The binder covered a patch of oxidized purine nucleoside triphosphate hydrolase formed by several strands and the loops beside them, where aromatic and aliphatic side chains lay among charged ones. The target was a bacterial protein, and its sequence may represent just one domain. Every structure and binding effect described here was predicted by computation, and none was measured.

Target sequence: MMTLQDIDWEHWTPVEDATLLFVIRGGRILLIHKKRGFGAGKINGPGGRIEPGETPEECALREVEEELRIRPLNVDYAGLLQFQFVDGFSIRGHVYRAADFEGTPVETDEAIPLWCETDALPFERMWADDPVWFPHLLAGRRFSGRFIFEGERMVEYRVVEEEEEFECET

Starting binder, a 65-residue minibinder: MLVEFLIKEYNFTEEQAEIFRENYPEFREYWRKRHGIGVPLDEIEELPEEQQGIIVGAFKFFYLR

Computed backbone of the complex, before any changes:
């Protein structure tokens, strides 16, 4: 069984690089109901894979505009997620949050906008890892998470806040 | 069937294997642009196990999750 200690996280290089961006305002967070492609049938944050020549922030803004037709404002880097799958796939998620936006969220071919109360999130309809890092996101604390997945099963994880290193065993 | 190994080795259902067969051309073009080489469907089974697992795992993540 693969564990967190089996991975050389300092030299870890993901197969894919992706972003998530969450508009959080007035006790509500803007999520999406995915209609097709990655995560279809689940509630997720807007985001996608980083394209060549694109910074993570550029990707996050582009994906939100494509999926919801809005332009996020007051965007801050929120954290980093590292997902290693036992089958060998891996993906890095760069997480952003925005305090405001321009435009009106609309349904697109890819997604239906969904405003959720931050104290009543539909975690049962979201990815299994979200409950372990969303509290840090909502608190406005920068976080880093490392995850081992087998299929949809979260095998092992560790989430820390930025000014804290991953624990060393002594 | 070109995708029988997915059912036998990766525990795909027949429906998932058909989704793979139908959507792999699009995935292959993406993979080629992002990672430099797009492996033809009929050559995936012949790849080293690690490389095969990465491709199948990525497809599962983006198309079957």
């Amino acid at each position: 069984m693969m564990t967190l200690q089996d991975i050389d996280w300092e030299h870890w290089t993901p197969v894919e690089d992706a972003t998530l961006l969450f508009v959080i305002r007035g006790g509500r967070i803007l999520l999406i109901h995915k209609k097709r492609g990655f995560g279809a049938g689940k509630i997720n944050g807007p985001g996608g894979r980083i394209e060549p020549g694109e910074t993570p922030e550029e990707c996050a803004l582009r994906e939100v505009e494509e999926e919801l037709r809005i332009r996020p404002l007051n965007v801050d880097y929120a954290g980093l997620l590292q997902f290693q799958f036992v089958d060998g796939f891996s993906i890095r998620g760069h997480v952003y949050r925005a305090a405001d936006f321009e435009g009106t969220p609309v349904e697109t071919d890819e997604a239906i906008p969904l405003w959720c109360e931050t104290d009543a999130l539909p975690f049962e309809r979201m990815w299994a890892d979200d409950p372990v890092w969303f509290p840090h996101l909502l608190a406005g604390r920068r976080f880093s998470g490392r995850f081992i997945f087998e299929g949809e099963r979260m095998v092992e994880y560790r989430v820390v806040e930025e000014e804290e290193e991953f624990e060393c065993e002594t | 069937m070109l995708v029988e190994f997915l059912i036998k080795e990766y525990n795909f259902t027949e429906e998932q294997a058909e989704i793979f067969r139908e959507n792999y051309p699009e995935f292959r073009e993406y993979w080629r642009k992002r990672h430099g080489i797009g492996v033809p469907l009929d050559e995936i089974e012949e790849l080293p196990e690690e490389q095969q697992g990465i491709i199948v795992g990525a497809f599962k993540f983006f198309y079957l999750r």

At the start, the binder's second helix placed Y30, W31, R34 and H35 around the target's V15, E16 and R49. Its fourth helix brought I54, A58, F61 and F62 against a largely hydrophobic surface that included target F38, F85, F89 and I91, and its last residue, R65, lay on target F85 and W127. Each step changed the parent sequence, meaning the best binder up to that point, and was compared with it.

Step 1 changed R to F at position 28, V to I at position 39 and F to M at position 62 in the binder, and was predicted to weaken binding. Binder R28 and V39 had made no lasting contact, whereas F62 had packed on target E16, F38, R49, F89 and I91 and shared a backbone hydrogen bond with F38. Losing that ring was the likeliest cause, though the variant could not be placed reliably. The parent sequence stayed.

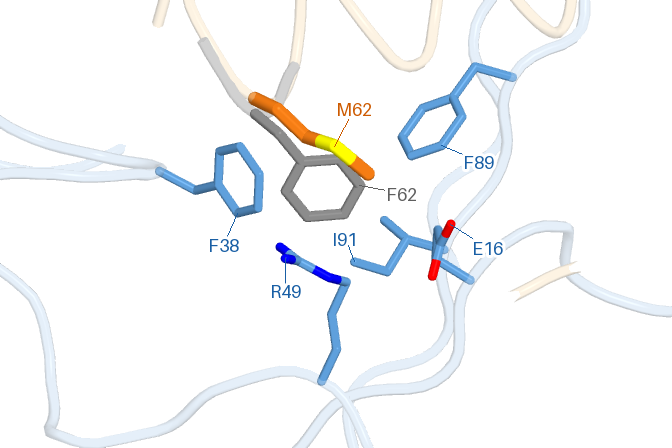
F to M at binder position 62 near target E16, F38, R49, F89 and I91, with the old side chain gray, the new one orange and target residues blue. Here and below, any dashes link polar atoms that lie close in one sampled model; the description keeps to bonds found in a majority of the models.

Step 2 assessed H to Y at position 35 and F to L at position 62; the binder was predicted to underperform the parent sequence badly. Binder H35 had rested on target V15 and hydrogen-bonded to E16. The larger tyrosine may not have fitted there, and leucine offered less surface than phenylalanine, but no dependable bound structure emerged to show this. Both changes were dropped.

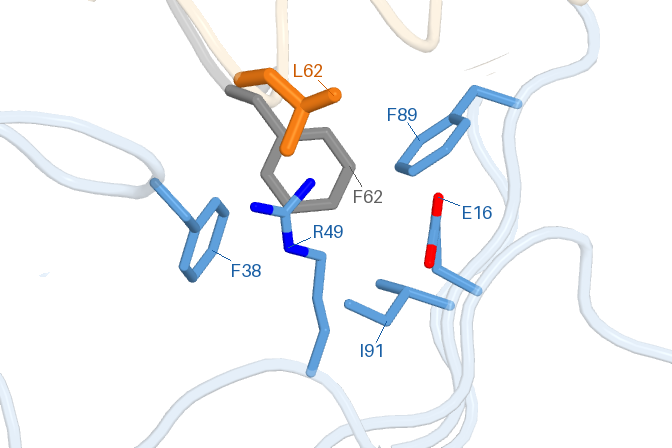
F to L at binder position 62, with target E16, F38, R49, F89 and I91.

Under the step 3 variant, I to M at position 54, F to V at position 62 and R to M at position 65, the modelled interaction was disfavoured. Binder I54 had packed on target V15 and G88, so all the changes fell on contacting residues. Valine was probably too short to replace the ring at 62, although the binder's position was uncertain. The variant was set aside.

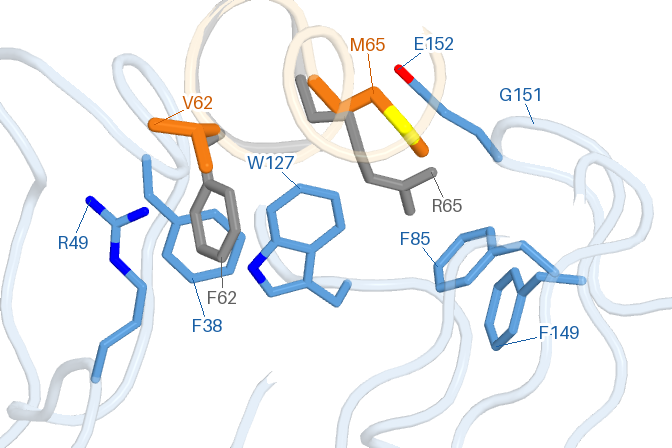
R to M at binder position 65 and F to V at 62, laid onto the earlier design's pose, with target F38, R49, F85 and W127.

Step 4 put F to G at position 61, F to M at position 62 and R to K at position 65 into the binder, and predicted binding weakened greatly. Binder F61 had lain against target F38, F85, F89 and I91. Glycine has no side chain to cover such a surface and also tends to destabilise helices. No convincing complex formed in the model, and the parent sequence was retained.

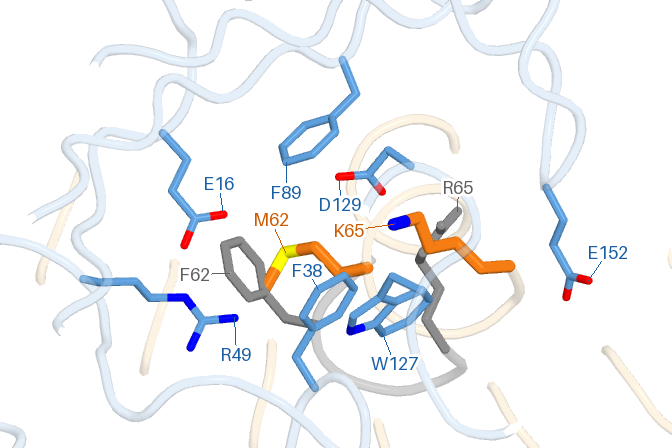
F to M at binder position 62 and R to K at 65, with target E16, F38, R49, F89 and W127.

Step 5 tested N to G at position 11 and Y in place of R at position 65; the binder was predicted to outperform the parent sequence by a wide margin. Loop position 11 made no steady contact before or after. Binder Y65 kept the arginine's packing on target F85 and W127 and extended it to G151 and E152, plausibly because a flat, rigid ring suited this aromatic corner. Binder K60 also gained a salt bridge to target D87, and F61 reached W127. The changes were not tested apart, and both passed into the new parent sequence.

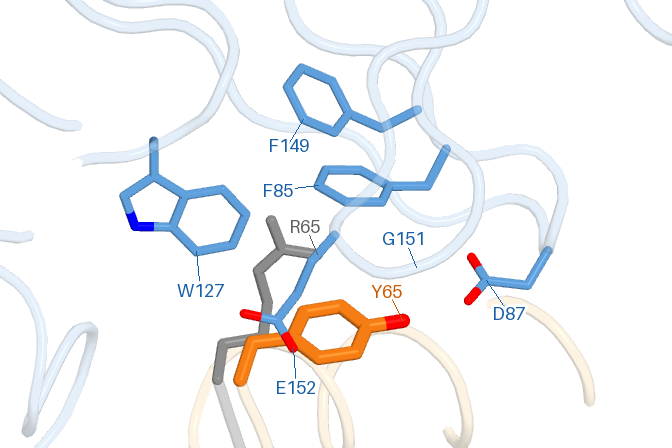
R to Y at binder position 65, with target F85, D87, W127, G151 and E152.

With F to Q at position 62 and Y to H at position 65 in step 6, the computed interaction was strongly disfavoured. Binder Q62 hydrogen-bonded to target R49 but gave up the ring's packing. H65 left F85 and W127 and only grazed the target around G37 to K42 and at E152, while binder Y30 stopped packing on E16. A polar bond apparently could not replace the lost aromatic surface. Neither change was kept.

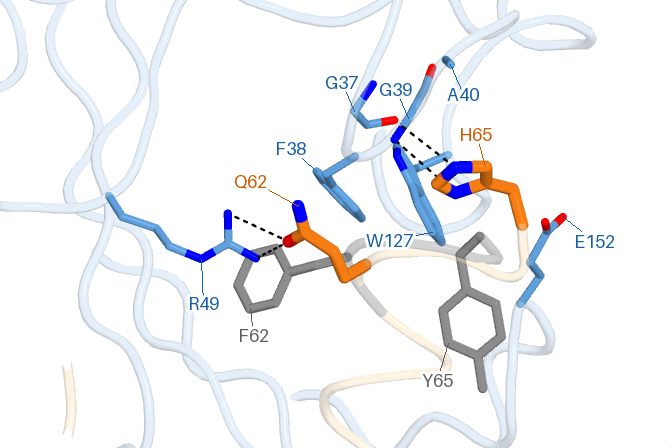
Y to H at binder position 65 and F to Q at 62, with target G37 to A40, R49, W127 and E152.

Step 7 introduced I to L at position 54, K to E at position 60 and Y to Q at position 65, which were predicted to weaken binding sharply. The charge reversal put an acid where binder K60 had paired with target D87, and glutamine removed the ring from F85 and W127. Either could have mattered, but the model settled on no trustworthy arrangement. The parent sequence stood.

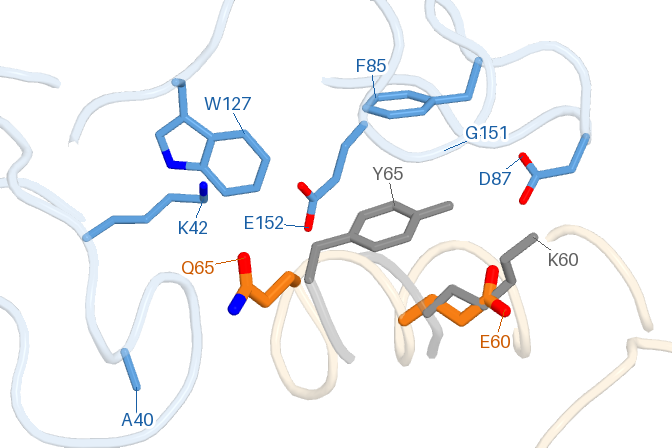
Y to Q at binder position 65 and K to E at 60, with target K42, F85, D87 and W127.

Step 8 assessed R to K at position 34, F to L at position 61 and F to Y at position 62; the binder fell far short of the parent sequence in the prediction. Binder R34 had been hydrogen-bonding to the backbone of target I50. These were conservative swaps, so their joint cost suggested that shape mattered as well as chemical class. The binding mode was unresolved, and the variant was discarded.

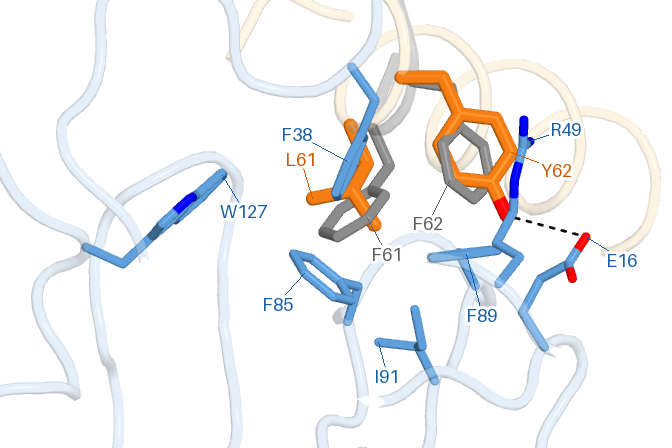
F to L at binder position 61 and F to Y at 62, with target F38, R49, F85, F89, I91 and W127.

Under the step 9 variant, Y to D at position 30 alone, the predicted interaction was favoured. Binder Y30 had hydrogen-bonded to target E16 and packed on E16 and R49, whereas D30 formed a salt bridge with R49. Binder R34 now packed on R49 too, despite their like charges, which the aspartate may have helped to offset. The gain came even though binder K60 lost its salt bridge to target D87. D30 joined the parent sequence.

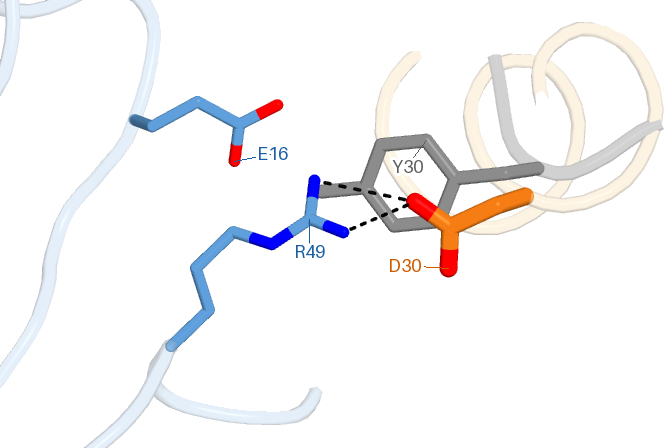
Y to D at binder position 30, with target E16 and R49.

Step 10 made R to I at position 34, G to A at position 53 and F to E at position 62, and expected binding weakened greatly. Binder I34 lost the arginine's packing on target R49 and its bond to the I50 backbone, and A53 only brushed D87. E62 paired with R49 and touched G37 but abandoned E16, F38 and F89, while binder I54 came off target G88. The new salt bridge seemed a poor exchange for that packing, and the changes were dropped.

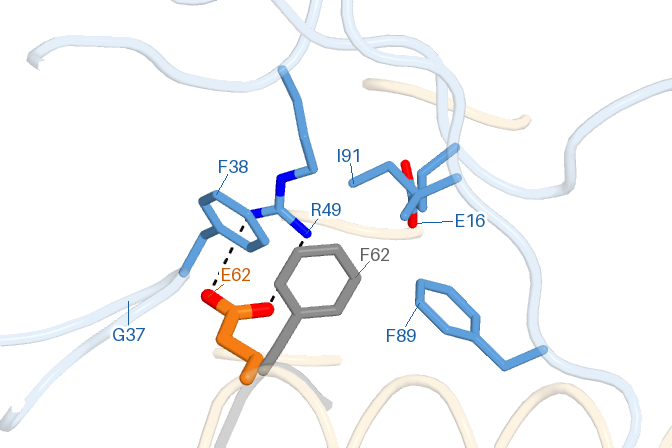
F to E at binder position 62, with target E16, G37, F38, R49, F89 and I91.

Step 11 tried R to H at position 34, F to M at position 61 and F to H at position 62; the binder was computed to perform far below the parent sequence. Binder H34 packed on target R49 and hydrogen-bonded to E51. M61 held most of the old contacts but missed I91, and H62 stayed with E16 and R49 while losing F38 and F89. Binder H35 also lost its bond to E16, and Y65 left F85. Thinner hydrophobic coverage probably outweighed the new polar bonds, and nothing was carried forward.

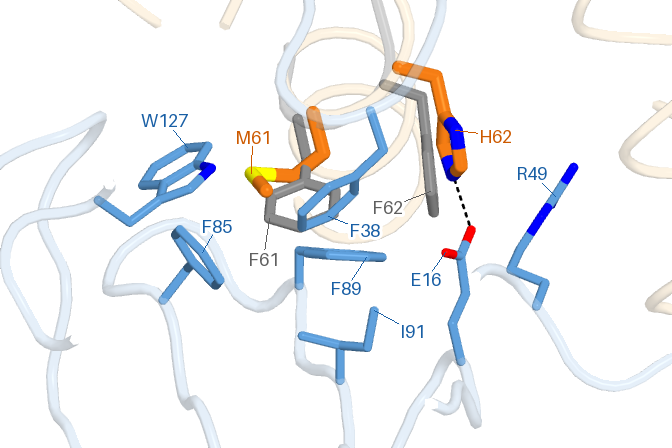
F to M at binder position 61 and F to H at 62, with target E16, F38, R49, F85, F89 and I91.

With R to A at position 34 and H to K at position 35 in step 12, the modelled interaction was heavily disfavoured. Binder A34 merely skimmed target P52, and K35 packed on E16 without the histidine's hydrogen bond or its contact with V15. Binder W31 picked up a bond to E16, but D30 lost its salt bridge to R49, suggesting that these neighbours worked as a group. The parent sequence was unchanged.

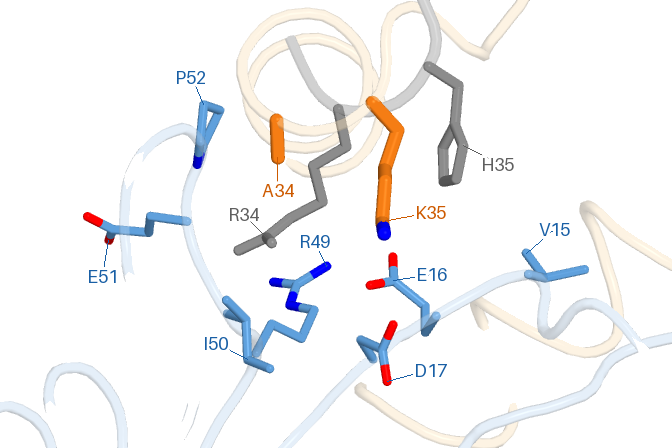
R to A at binder position 34 and H to K at 35, with target V15, E16, R49 and P52.

Step 13 changed F to L at position 61 and F to R at position 62, with a large predicted loss of binding. Both rings left the hydrophobic surface, and the arginine would have brought positive charge close to target R49. This explanation remained tentative because the binder found no well-defined position. The variant was not kept.

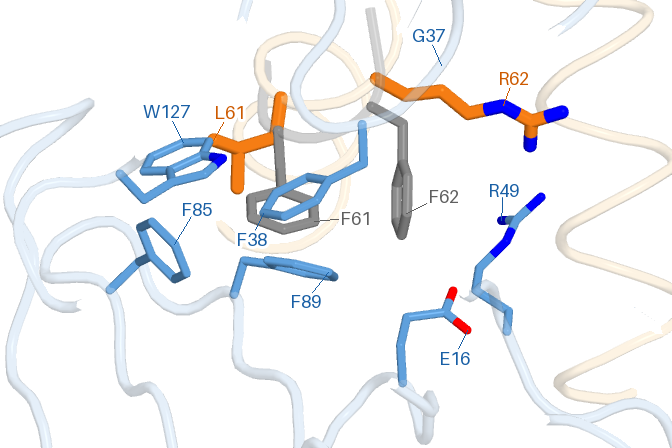
F to L at binder position 61 and F to R at 62, with target F38, R49, F85, F89 and W127.

Step 14 assessed Y to F at position 24, W to F at position 31 and G to K at position 38; the binder was predicted to underperform the parent sequence. Binder positions 24 and 38 had no persistent target contact in either form. The smaller F31 no longer reached target V15, which may explain the result, although effects on the binder's own fold could not be excluded. The changes were left behind.

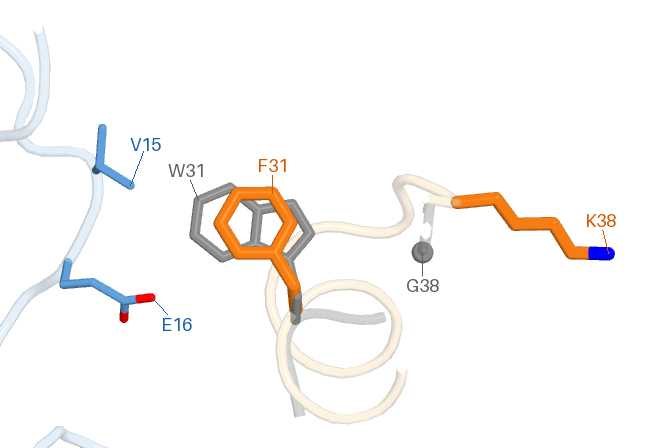
W to F at binder position 31 and G to K at 38, with target V15 and E16.

Under the step 15 variant, L to I at position 2, R to Y at position 28 and G to S at position 53, the computed interaction was favoured. Positions 2 and 28 remained without steady contacts. Binder G53 had scarcely met target D87 and F89, but S53 hydrogen-bonded to the D87 backbone. Binder K33 gained a salt bridge to target E51 and packing on P52, and H35 bonded to the V15 backbone. The serine offered the most direct explanation, though it was never tested alone. All three changes entered the parent sequence.

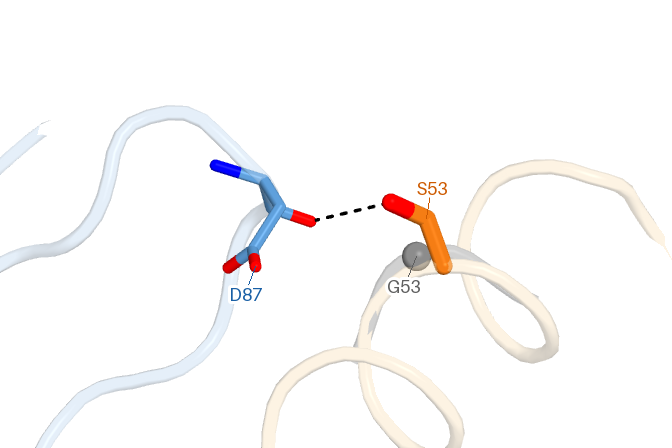
G to S at binder position 53, with target D87.

Step 16 placed D to W at position 30 and F to Y at position 61 in the binder, and was predicted to weaken binding severely. Binder W30 packed on target R49 but could not form a salt bridge. Y61 touched F38 and lost I91, perhaps because its hydroxyl shifted the ring. Binder R34 drew away from R49, and K33 from P52. The parent sequence was retained.

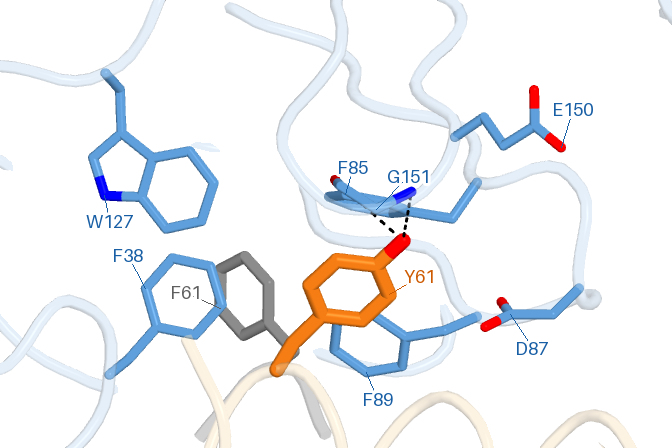
F to Y at binder position 61, with target F38, F85, F89 and W127.

Step 17 tested S to N at position 53 and A to N at position 58; the binder was expected to trail the parent sequence by a long way. Binder N53 lost the bond to the target's D87 backbone. N58 kept alanine's contact with F89 and added packing and a hydrogen bond with E16. Binder R34 gained a salt bridge to E16, while I54 left G88. The added contacts did not account for the loss, but the larger polar side chains may have unseated the helix. Both were dropped.

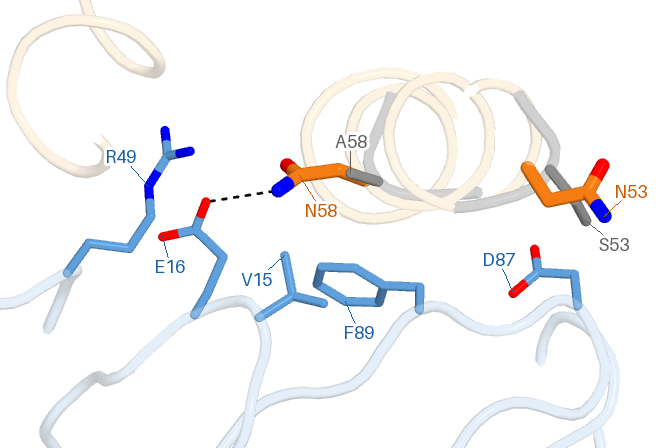
A to N at binder position 58 and S to N at 53, with target V15, E16, D87 and F89.

With H to L at position 35 as the only change in step 18, the predicted interaction was disfavoured. Binder H35 had packed on target V15 and hydrogen-bonded to its backbone and to E16. Leucine's side chain cannot make such bonds, and it hardly reached either residue. Binder W31 and R34 took up polar contacts with E16, but K33 lost E51 and P52, and I54 lost V15. The histidine stayed.

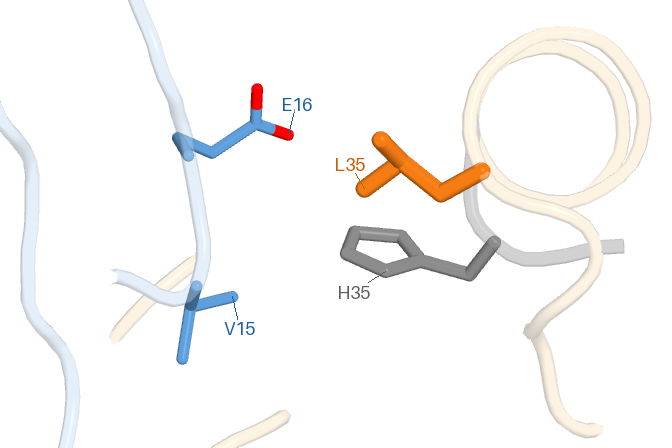
H to L at binder position 35, with target V15 and E16.

Step 19 changed R to L at position 34 and Y to R at position 65, and modelled binding weakened greatly. Binder L34 still packed on target R49 and removed the like-charge pairing there. R65, however, gave up all the tyrosine's packing and sat near the positive target K42, which probably added repulsion. Binder K33 lost P52, and H35 lost its bond to the V15 backbone. The variant was set aside.

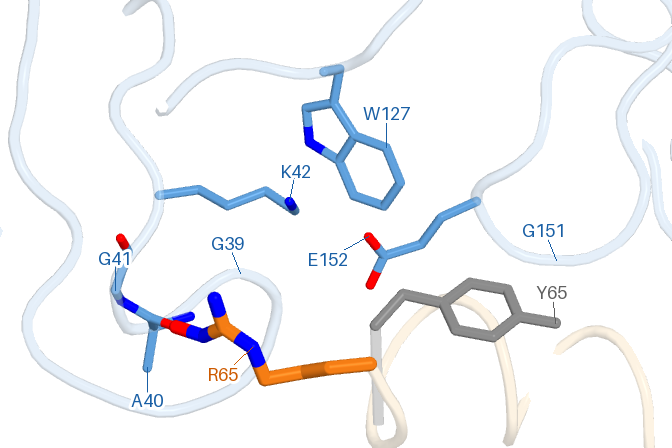
Y to R at binder position 65, with target K42, W127, G151 and E152.

The best design overall was the parent sequence from step 15, which carried I2, G11, Y28, D30, S53 and Y65. Its interface was modelled with confidence, and it was predicted to bind far better than the starting binder.

Final sequence: MIVEFLIKEYGFTEEQAEIFRENYPEFYEDWRKRHGIGVPLDEIEELPEEQQSIIVGAFKFFYLY

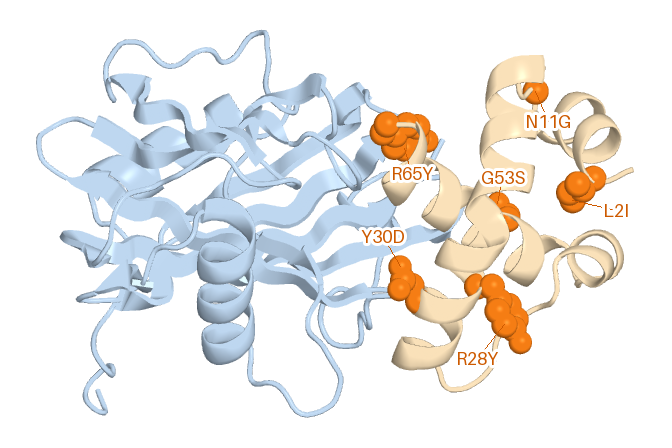
The whole final complex, with the target pale blue, the binder pale orange and side chains that differ from the start as orange spheres.

The predictions favoured an aromatic cluster on the target's F85, F89, I91 and W127, supplied by phenylalanines at binder positions 61 and 62 and tyrosine at 65. Every variant that replaced one of these did worse, even with another aromatic, although each also carried other changes. Beside the cluster, the preferred designs had a small A58 against target F89, I54 against V15 and G88, and a serine at 53 bonding to the D87 backbone.

Along the binder's second helix, the predictions favoured aspartate at 30 for target R49 and histidine at 35 for V15 and E16, the only choices supported by single changes. They also favoured keeping W31 on V15 and R34 beside R49 despite its charge, while K33 paired with target E51. They argued against trading aromatic packing for a hydrogen bond or salt bridge, putting larger polar residues at 53 and 58, and returning a positive charge to position 65.